Q: What are the two proteins, and how does the starting design sit?

A: The target is curlin from Microbulbifer sp. A4B17, possibly one domain of it, and the design is a 92-residue minibinder.

Target: MMKNIAPLSAGTALAIISHGAIADSNTATVYQEGISNTATAVQSDPTATNNTIDQTQIGDNNTSYAEQSANSDGGTIIHIQTGDMNNAESYQDNSVGAYIEINQGDNNQYVFTNQSFIDGSSMSITQDGDGQTAIANQVGTANIGNIFQ

Starting design: SEIEELAEKLREALPDWEVEAKENAFKVELTSKKDPKKKVVIRISRASKYGHGFASDPEGNTVQLGKGERPKGKPLITDEFFEKAVEFIRKQ

Here is the predicted structure of the unmutated complex.
Amino acid sequence: MMKNIAPLSAGTALAIISHGAIADSNTATVYQEGISNTATAVQSDPTATNNTIDQTQIGDNNTSYAEQSANSDGGTIIHIQTGDMNNAESYQDNSVGAYIEINQGDNNQYVFTNQSFIDGSSMSITQDGDGQTAIANQVGTANIGNIFQ
Amino acid sequence: SEIEELAEKLREALPDWEVEAKENAFKVELTSKKDPKKKVVIRISRASKYGHGFASDPEGNTVQLGKGERPKGKPLITDEFFEKAVEFIRKQ
């Protein structure tokens, strides 16, 4: 029997905001399992091209917001939330090859990540405690940031 | 909205800059009227518990405008936030 994803539970919200235009070549993928999760992926700026957003929420009351806006090209934002009451917000603008990866493994975690005027810089943030806060702002070329909590 | 209010205050303080509020993105974009290569992006956290904000430019300069937790009911855009933003933009 081919494995299928179970139907979403009541109260799970899914919002994908993408132009979907072939010329823009942006991709947004959202997976939600549990109760009262909110995921928003925004790639609607006409100058945003070749970008990827991938959001996974497994648990309850998680919030995920990812935006690739003006002059973002080849950007990646990955949010993985496995727990409850986690909040991740990530932003990319005026950037080429910008990379954000967020992994929140427990509860009541918060992360804010901004990348502006990037050329090939990356940020990786992992939170495995409760009530952890991570705040990252990155500008410039070939910078690598890592936060482990 | 606090984002529109910030943009209005910035227009008043910085008449040589085009200021565009992107309310849904919690962002303000500024472009110099005298030199379109001079740009500033002000990015603000969407989380109501925190008052984080950053201003950045294309040369890789940045300044933190707001920080830490903010008590419920207190404004995100404080006088200090605004003064730091104006100072950063005027140095462009």
């Amino acid at each position: 029997m081919m494995k299928n994803i179970a139907p979403l539970s009541a109260g799970t919200a899914l919002a994908i905001i993408s132009h979907g235009a072939i010329a823009d070549s942006n991709t947004a993928t959202v997976y939600q399992e549990g109760i009262s999760n909110t995921a928003t992926a925004v790639q609607s700026d006409p100058t945003a091209t070749n970008n990827t957003i991938d959001q996974t929420q497994i648990g309850d009351n998680n919030t995920s917001y990812a935006e690739q806006s003006a002059n973002s090209d080849g950007g990646t934002i990955i949010h993985i939330q496995t727990g409850d009451m986690n909040n991740a917000e990530s932003y990319q603008d005026n950037s080429v090859g910008a990379y954000i990866e967020i992994n929140q493994g427990d509860n009541n975690q918060y992360v804010f990540t901004n990348q502006s005027f990037i050329d090939g810089s990356s940020m990786s943030i992992t939170q495995d405690g409760d009530g952890q806060t991570a705040i990252a702002n990155q500008v410039g070329t070939a910078n690598i940031g890592n936060i482990f909590q | 909205s606090e984002i529109e209010e910030l943009a209005e205050k910035l227009r008043e303080a910085l008449p040589d800059w085009e200021v565009e509020a992107k309310e849904n993105a919690f962002k303000v974009e500024l472009t110099s009227k005298k030199d379109p290569k001079k740009k500033v992006v002000i990015r603000i956290s969407r989380a109501s518990k925190y008052g984080h904000g950053f201003a950045s430019d294309p040369e890789g300069n940045t300044v933190q405008l707001g920080k830490g937790e903010r008590p419920k009911g207190k404004p995100l855009i404080t006088d200090e936030f605004f003064e730091k933003a104006v100072e950063f933009i005027r140095k462009q």

Structures and binding outcomes here are all computed, not measured.

The binder lays its strands and a loop across a target sheet. Binder Arg43 lies over target Tyr91, Phe112 and Asn114 and forms a salt bridge with Asp93. The loop from binder Ser45 to His52 covers target Tyr65, Glu89 and Tyr110, while binder Phe54 meets target Phe112, Ile135 and Asn137. Binder Val41, Ser56 and Pro58 gather around target Phe117. Each mutant is compared with the reference, the best design up to that point.

Q: What happens with Y50W+F54L?

A: It is predicted to bind far worse, with no reliable placement on the target. In the reference, the binder's loop residue Tyr50 rests against target Tyr110, and its strand residue Phe54 covers Phe112, Ile135 and Asn137. A bulkier ring at 50 or a lost ring at 54 could each spoil the fit.

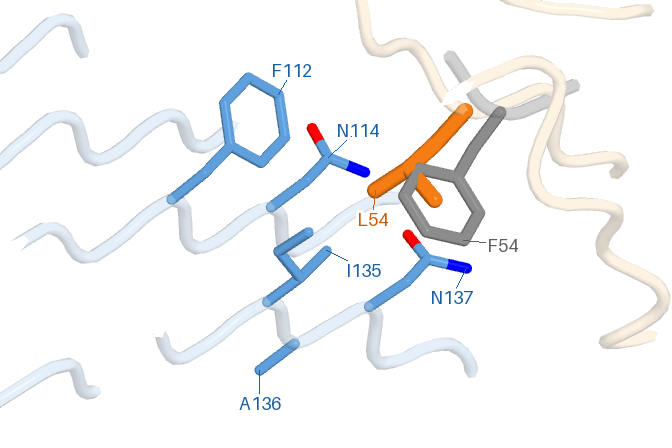
F54L beside target Phe112, Ile135 and Asn137, with the old side chain gray, the new one orange and target residues blue. These views use one predicted model apiece and draw its polar contacts as dashes; a bond that most other predictions lack is treated as absent in the text.

Q: And N24A+V41N?

A: The modelled interaction gets weaker, and the pose becomes uncertain. Binder Asn24, in a loop, only grazes target Tyr65, while Val41, on a strand, leans on target Phe117. A polar amide may suit that ring less well than valine does, but the swaps are not separated.

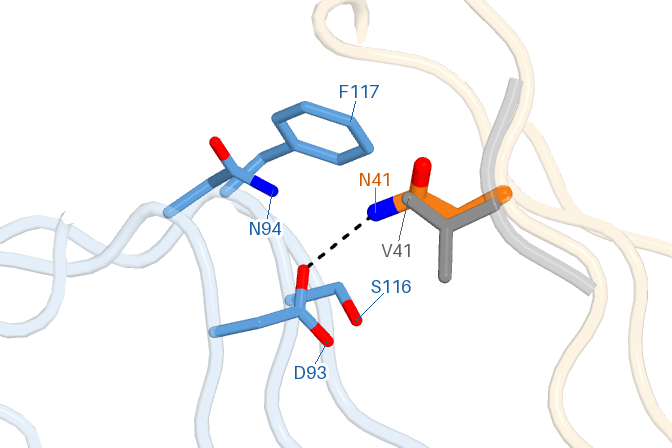
V41N near target Asp93, Asn94 and Phe117.

Q: What does T62N do?

A: Predicted affinity rises, and this mutant becomes the reference. On its strand, binder Thr62 hydrogen-bonds to target Asn137; Asn62 lies against target Val139 instead. Binder Val41 also gains contact with target Asp93. The added packing may outweigh the lost hydrogen bond.

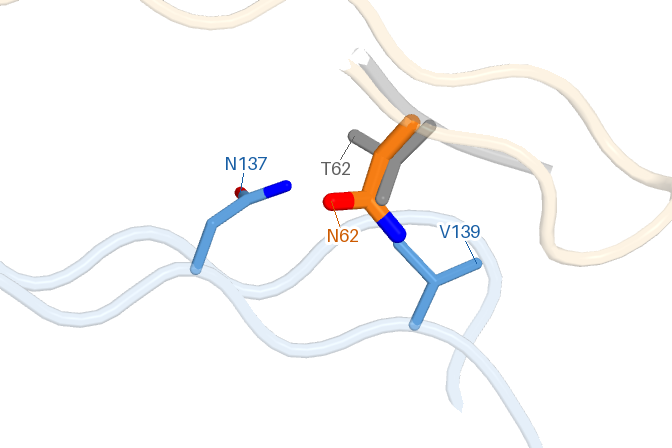
T62N with target Asn137 and Val139.

Q: How does R43E fare?

A: It is computed to be highly unfavorable, leaving no dependable pose. In the reference, binder Arg43 reaches from its strand across target Tyr91 and Phe112, hydrogen-bonds to Asn114 and pairs with Asp93. Glutamate is shorter and brings a negative charge toward that aspartate, probably costing both packing and attraction.

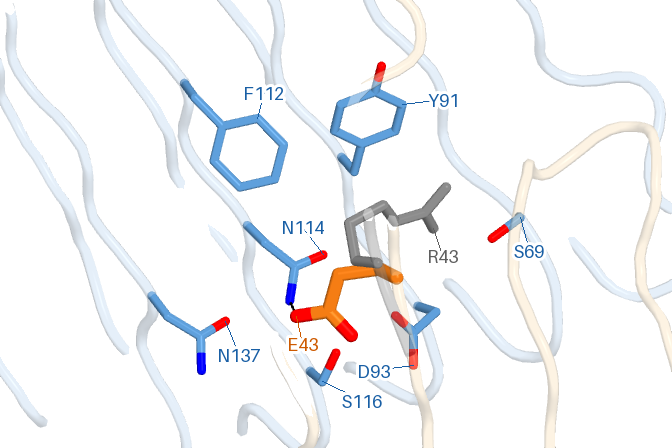
R43E among target Tyr91, Asp93, Phe112 and Asn114.

Q: What about S45I?

A: Predicted affinity falls sharply, and the binder's position is unresolved. Binder Ser45, in the loop, hydrogen-bonds to target Glu89 and Tyr110 and touches Phe112. Isoleucine has no hydroxyl, and its branched bulk may crowd the site or distort the loop.

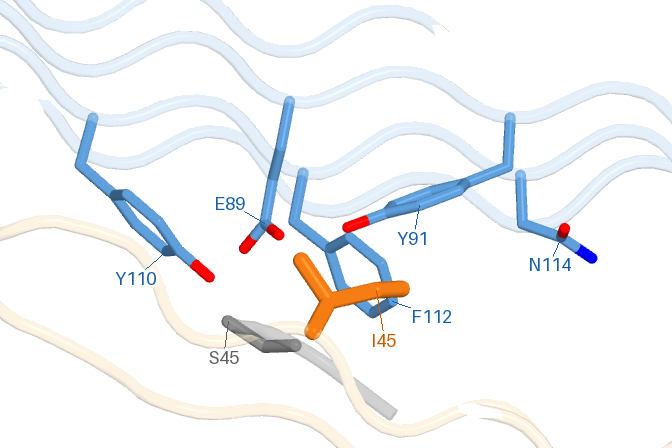
S45I, laid onto the earlier design's pose, with target Glu89, Tyr110 and Phe112.

Q: And the pair R46E+F54Y?

A: This mutant is predicted to bind much worse, with no trustworthy pose. Binder Arg46 extends from the loop along target Tyr65 and Tyr91, with a backbone hydrogen bond to Glu89. Glutamate there could be repelled by Glu89, while binder Tyr54 adds a hydroxyl near target Phe112 and Ile135. Either could contribute.

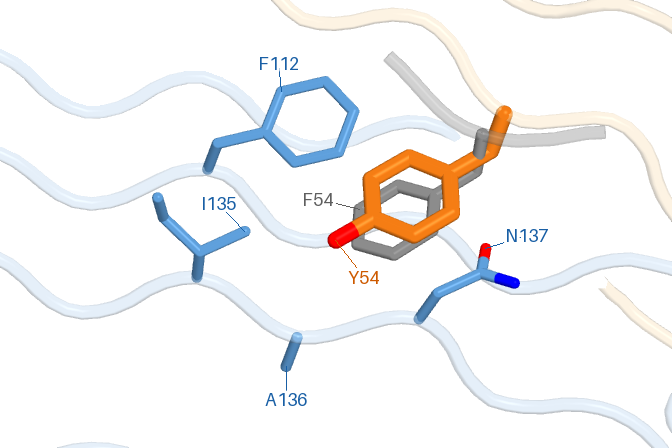
F54Y beside target Phe112, Ile135 and Asn137.

Q: What comes of R43N+G60S?

A: The modelled interaction gets weaker. Binder Asn43 still touches target Tyr91, Phe112 and Asn114, but loses the salt bridge and hydrogen bond. Binder Lys27 leaves target Ser69 and takes over both links, to Asp93 and Asn114, which may soften the loss. Binder Ser60, on a strand, meets target Val139 more fully than glycine does, though its own effect is unknown.

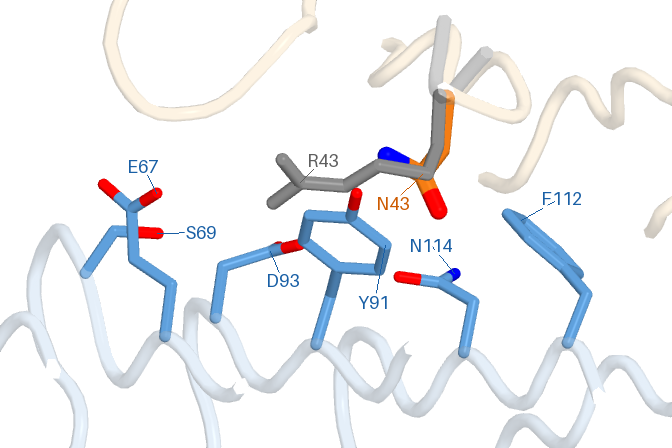
R43N with target Ser69, Tyr91, Asp93 and Asn114.

Q: What does R43H give?

A: The swap is predicted to be strongly deleterious, and no convincing complex emerges. Histidine is shorter than arginine and mostly uncharged at neutral pH, so it probably cannot both cover target Tyr91 and Phe112 and pair with Asp93.

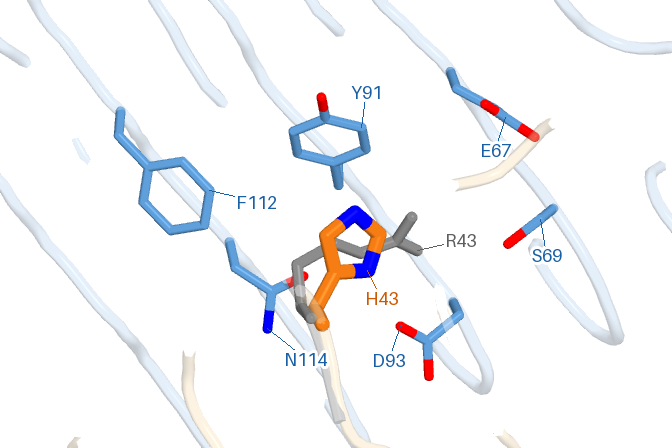
R43H near target Tyr91, Asp93 and Phe112.

Q: How about I44L+Y50H?

A: The pair is predicted to be neutral, so the reference stays. Binder His50 rests on target Tyr110 as tyrosine does, suggesting a smaller ring can serve. Strand position 44 only skims the target with either side chain. Binder Arg46 gains a hydrogen bond to target Tyr65 and a salt bridge with Glu67, while binder Val41 loses contact with target Asp93.

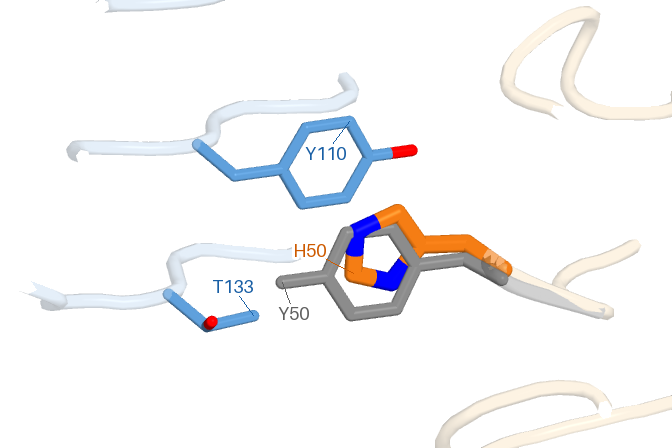
Y50H with target Tyr110 and Thr133.

Q: And R43L+Y50E?

A: Predicted affinity falls steeply, and the pose cannot be trusted. Binder Leu43 has no charge to offer target Asp93, and binder Glu50 has no ring to lay against target Tyr110. Both losses could matter, but their shares are unknown.

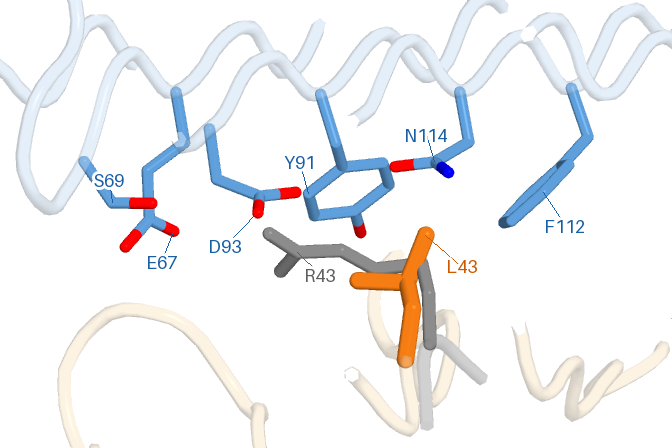
R43L among target Tyr91, Asp93, Phe112 and Asn114.

Q: What happens with S45P?

A: The modelled interaction gets much stronger, making this the new reference. Binder Pro45 keeps the contact with target Phe112 but gives up serine's hydrogen bonds to Glu89 and Tyr110. Its neighbors gain bonds: binder Arg46 to target Tyr65, and binder Ala47, through the backbone, to target Glu89. Proline may hold the loop in a shape that fits this sheet. Since isoleucine also lacks the hydroxyl, their opposite outcomes probably reflect size and backbone shape.

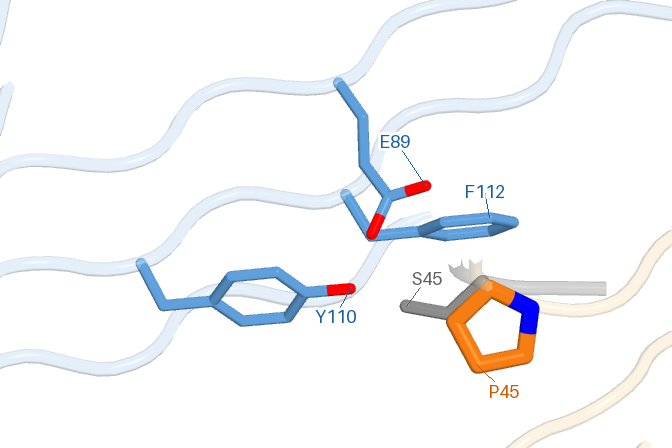
S45P with target Glu89, Tyr110 and Phe112.

Q: What does F54Y do by itself?

A: It is predicted to bind worse. Binder Tyr54 touches the same target residues as phenylalanine, Phe112, Ile135 and Asn137, so the contacts do not explain the decline. One possibility is that the hydroxyl is partly buried without a partner.

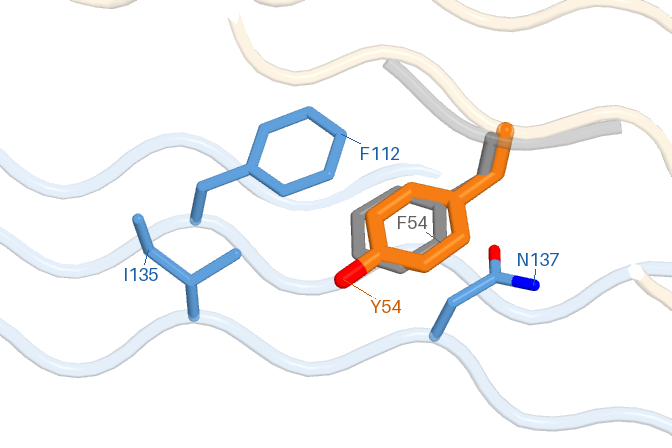
F54Y against target Phe112, Ile135 and Asn137.

Q: And R46N?

A: The swap is computed to be very unfavorable, with the binder's placement left in doubt. In the reference, binder Arg46 lies along target Tyr65, Glu89 and Tyr91, hydrogen-bonding to Tyr65 and, through the backbone, to Glu89. Short, neutral asparagine probably lacks the reach and charge for this aromatic, acidic patch.

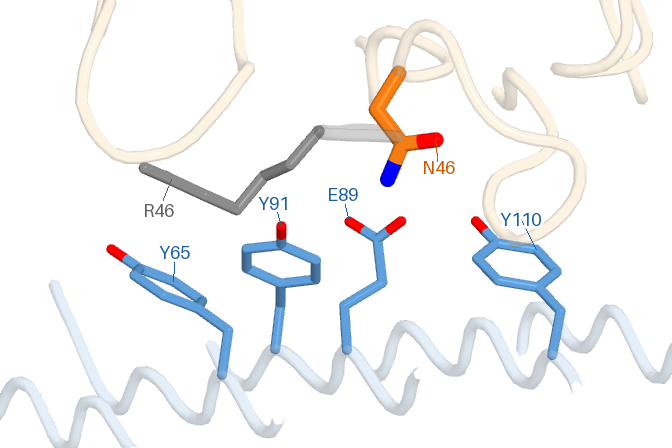
R46N, laid onto the earlier design's pose, with target Tyr65, Glu89 and Tyr91.

Q: How does Y50D fare?

A: The modelled interaction gets far weaker, and no reliable pose remains. Aspartate removes the binder's ring from target Tyr110 and adds negative charge facing an already acidic surface. Together with histidine being tolerated, this suggests a preference for a ring of modest size.

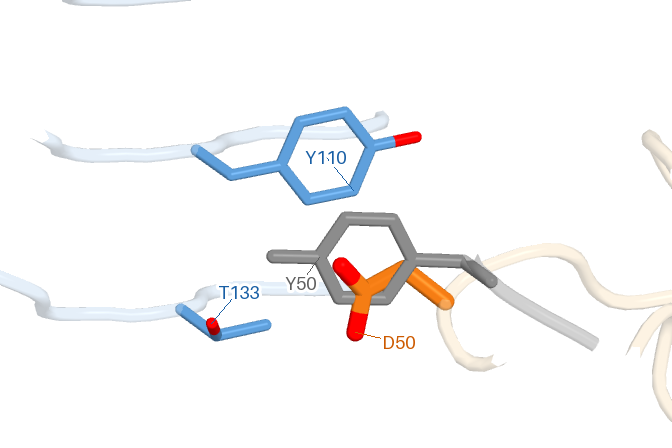
Y50D near target Tyr110 and Thr133.

Q: What about I44Y?

A: It is predicted to be severely deleterious, leaving the complex ill-defined. Binder Ile44 hardly reaches target Phe112, so interface contacts offer little explanation. A large ring might disturb the binder's own packing and shift the neighboring Arg43 and loop.

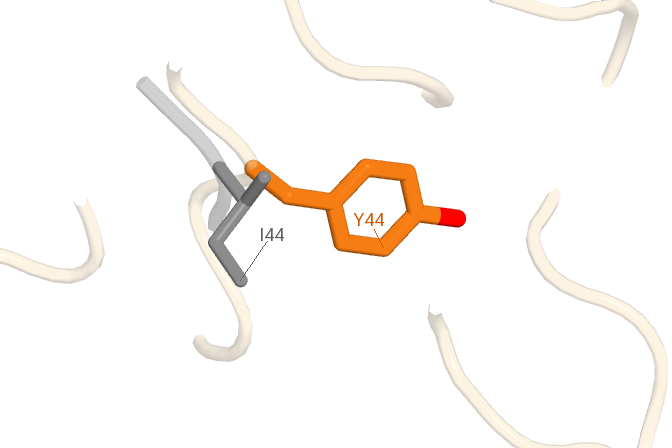
I44Y laid onto the earlier design's pose, with no target residue close enough to be drawn.

Q: What does R46K+A47S do?

A: It is predicted to bind better and becomes the reference. Binder Lys46 stays against target Tyr65, though without arginine's hydrogen bond to it, and makes backbone hydrogen bonds to Tyr91 as well as Glu89. Binder Ser47 keeps alanine's contacts with target Glu89 and Tyr110. Binder Phe26 now settles against target Tyr65 and Tyr91, perhaps because the slimmer lysine leaves room. Neither swap can be credited alone.

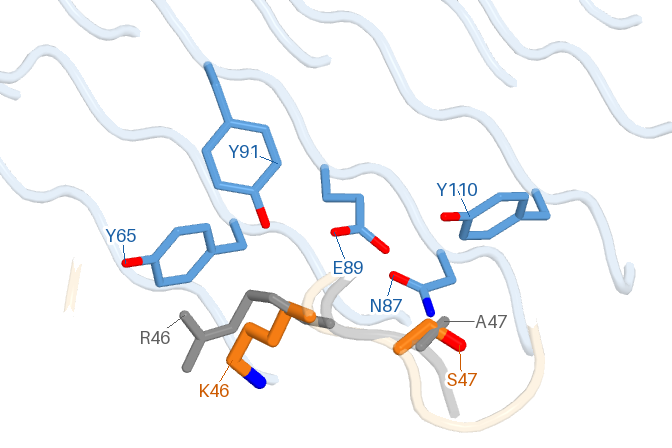
R46K+A47S with target Tyr65, Glu89, Tyr91 and Tyr110.

Q: Which design comes out best overall?

A: The one carrying T62N+S45P+R46K+A47S. It is predicted to bind far better than the start, and its modelled interface is well defined.

Final design: SEIEELAEKLREALPDWEVEAKENAFKVELTSKKDPKKKVVIRIPKSSKYGHGFASDPEGNNVQLGKGERPKGKPLITDEFFEKAVEFIRKQ

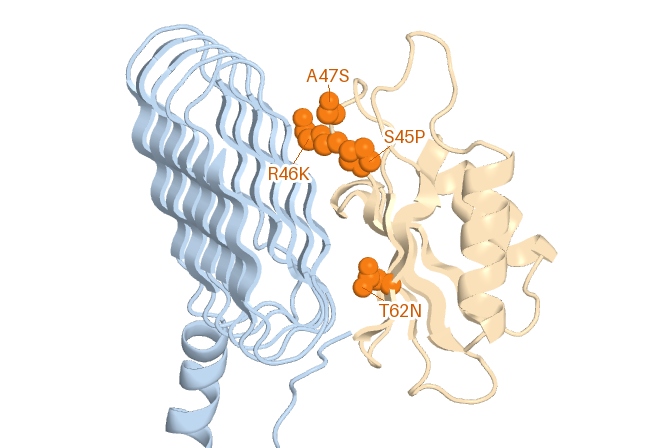
The whole final complex, with the target pale blue, the binder pale orange and side chains that differ from the start as orange spheres.

Q: What does this target want from a binder?

A: The predictions favor rings and long, positive side chains across its aromatic, acidic sheet. Binder position 43 does best as arginine, covering target Tyr91 and Phe112 while pairing with Asp93. In the binder's loop, they favor proline at 45 and a long basic residue at 46, with lysine alongside Ser47 the best combination tried. That loop makes backbone hydrogen bonds to target Glu89 and Tyr91, with binder Phe26 lying on Tyr65 and Tyr91.

Target Tyr110 appears to suit tyrosine or histidine at binder position 50, and the patch around target Phe112 and Ile135 suits phenylalanine at 54. Binder Asn62 is favored beside target Val139. Binder Val41 seems worth keeping near target Phe117, though it is only changed as part of a pair.

The predictions argue against acidic residues at binder positions 43 and 50, shorter neutral ones at 43 and 46, isoleucine at 45, and tyrosine at 44 or 54.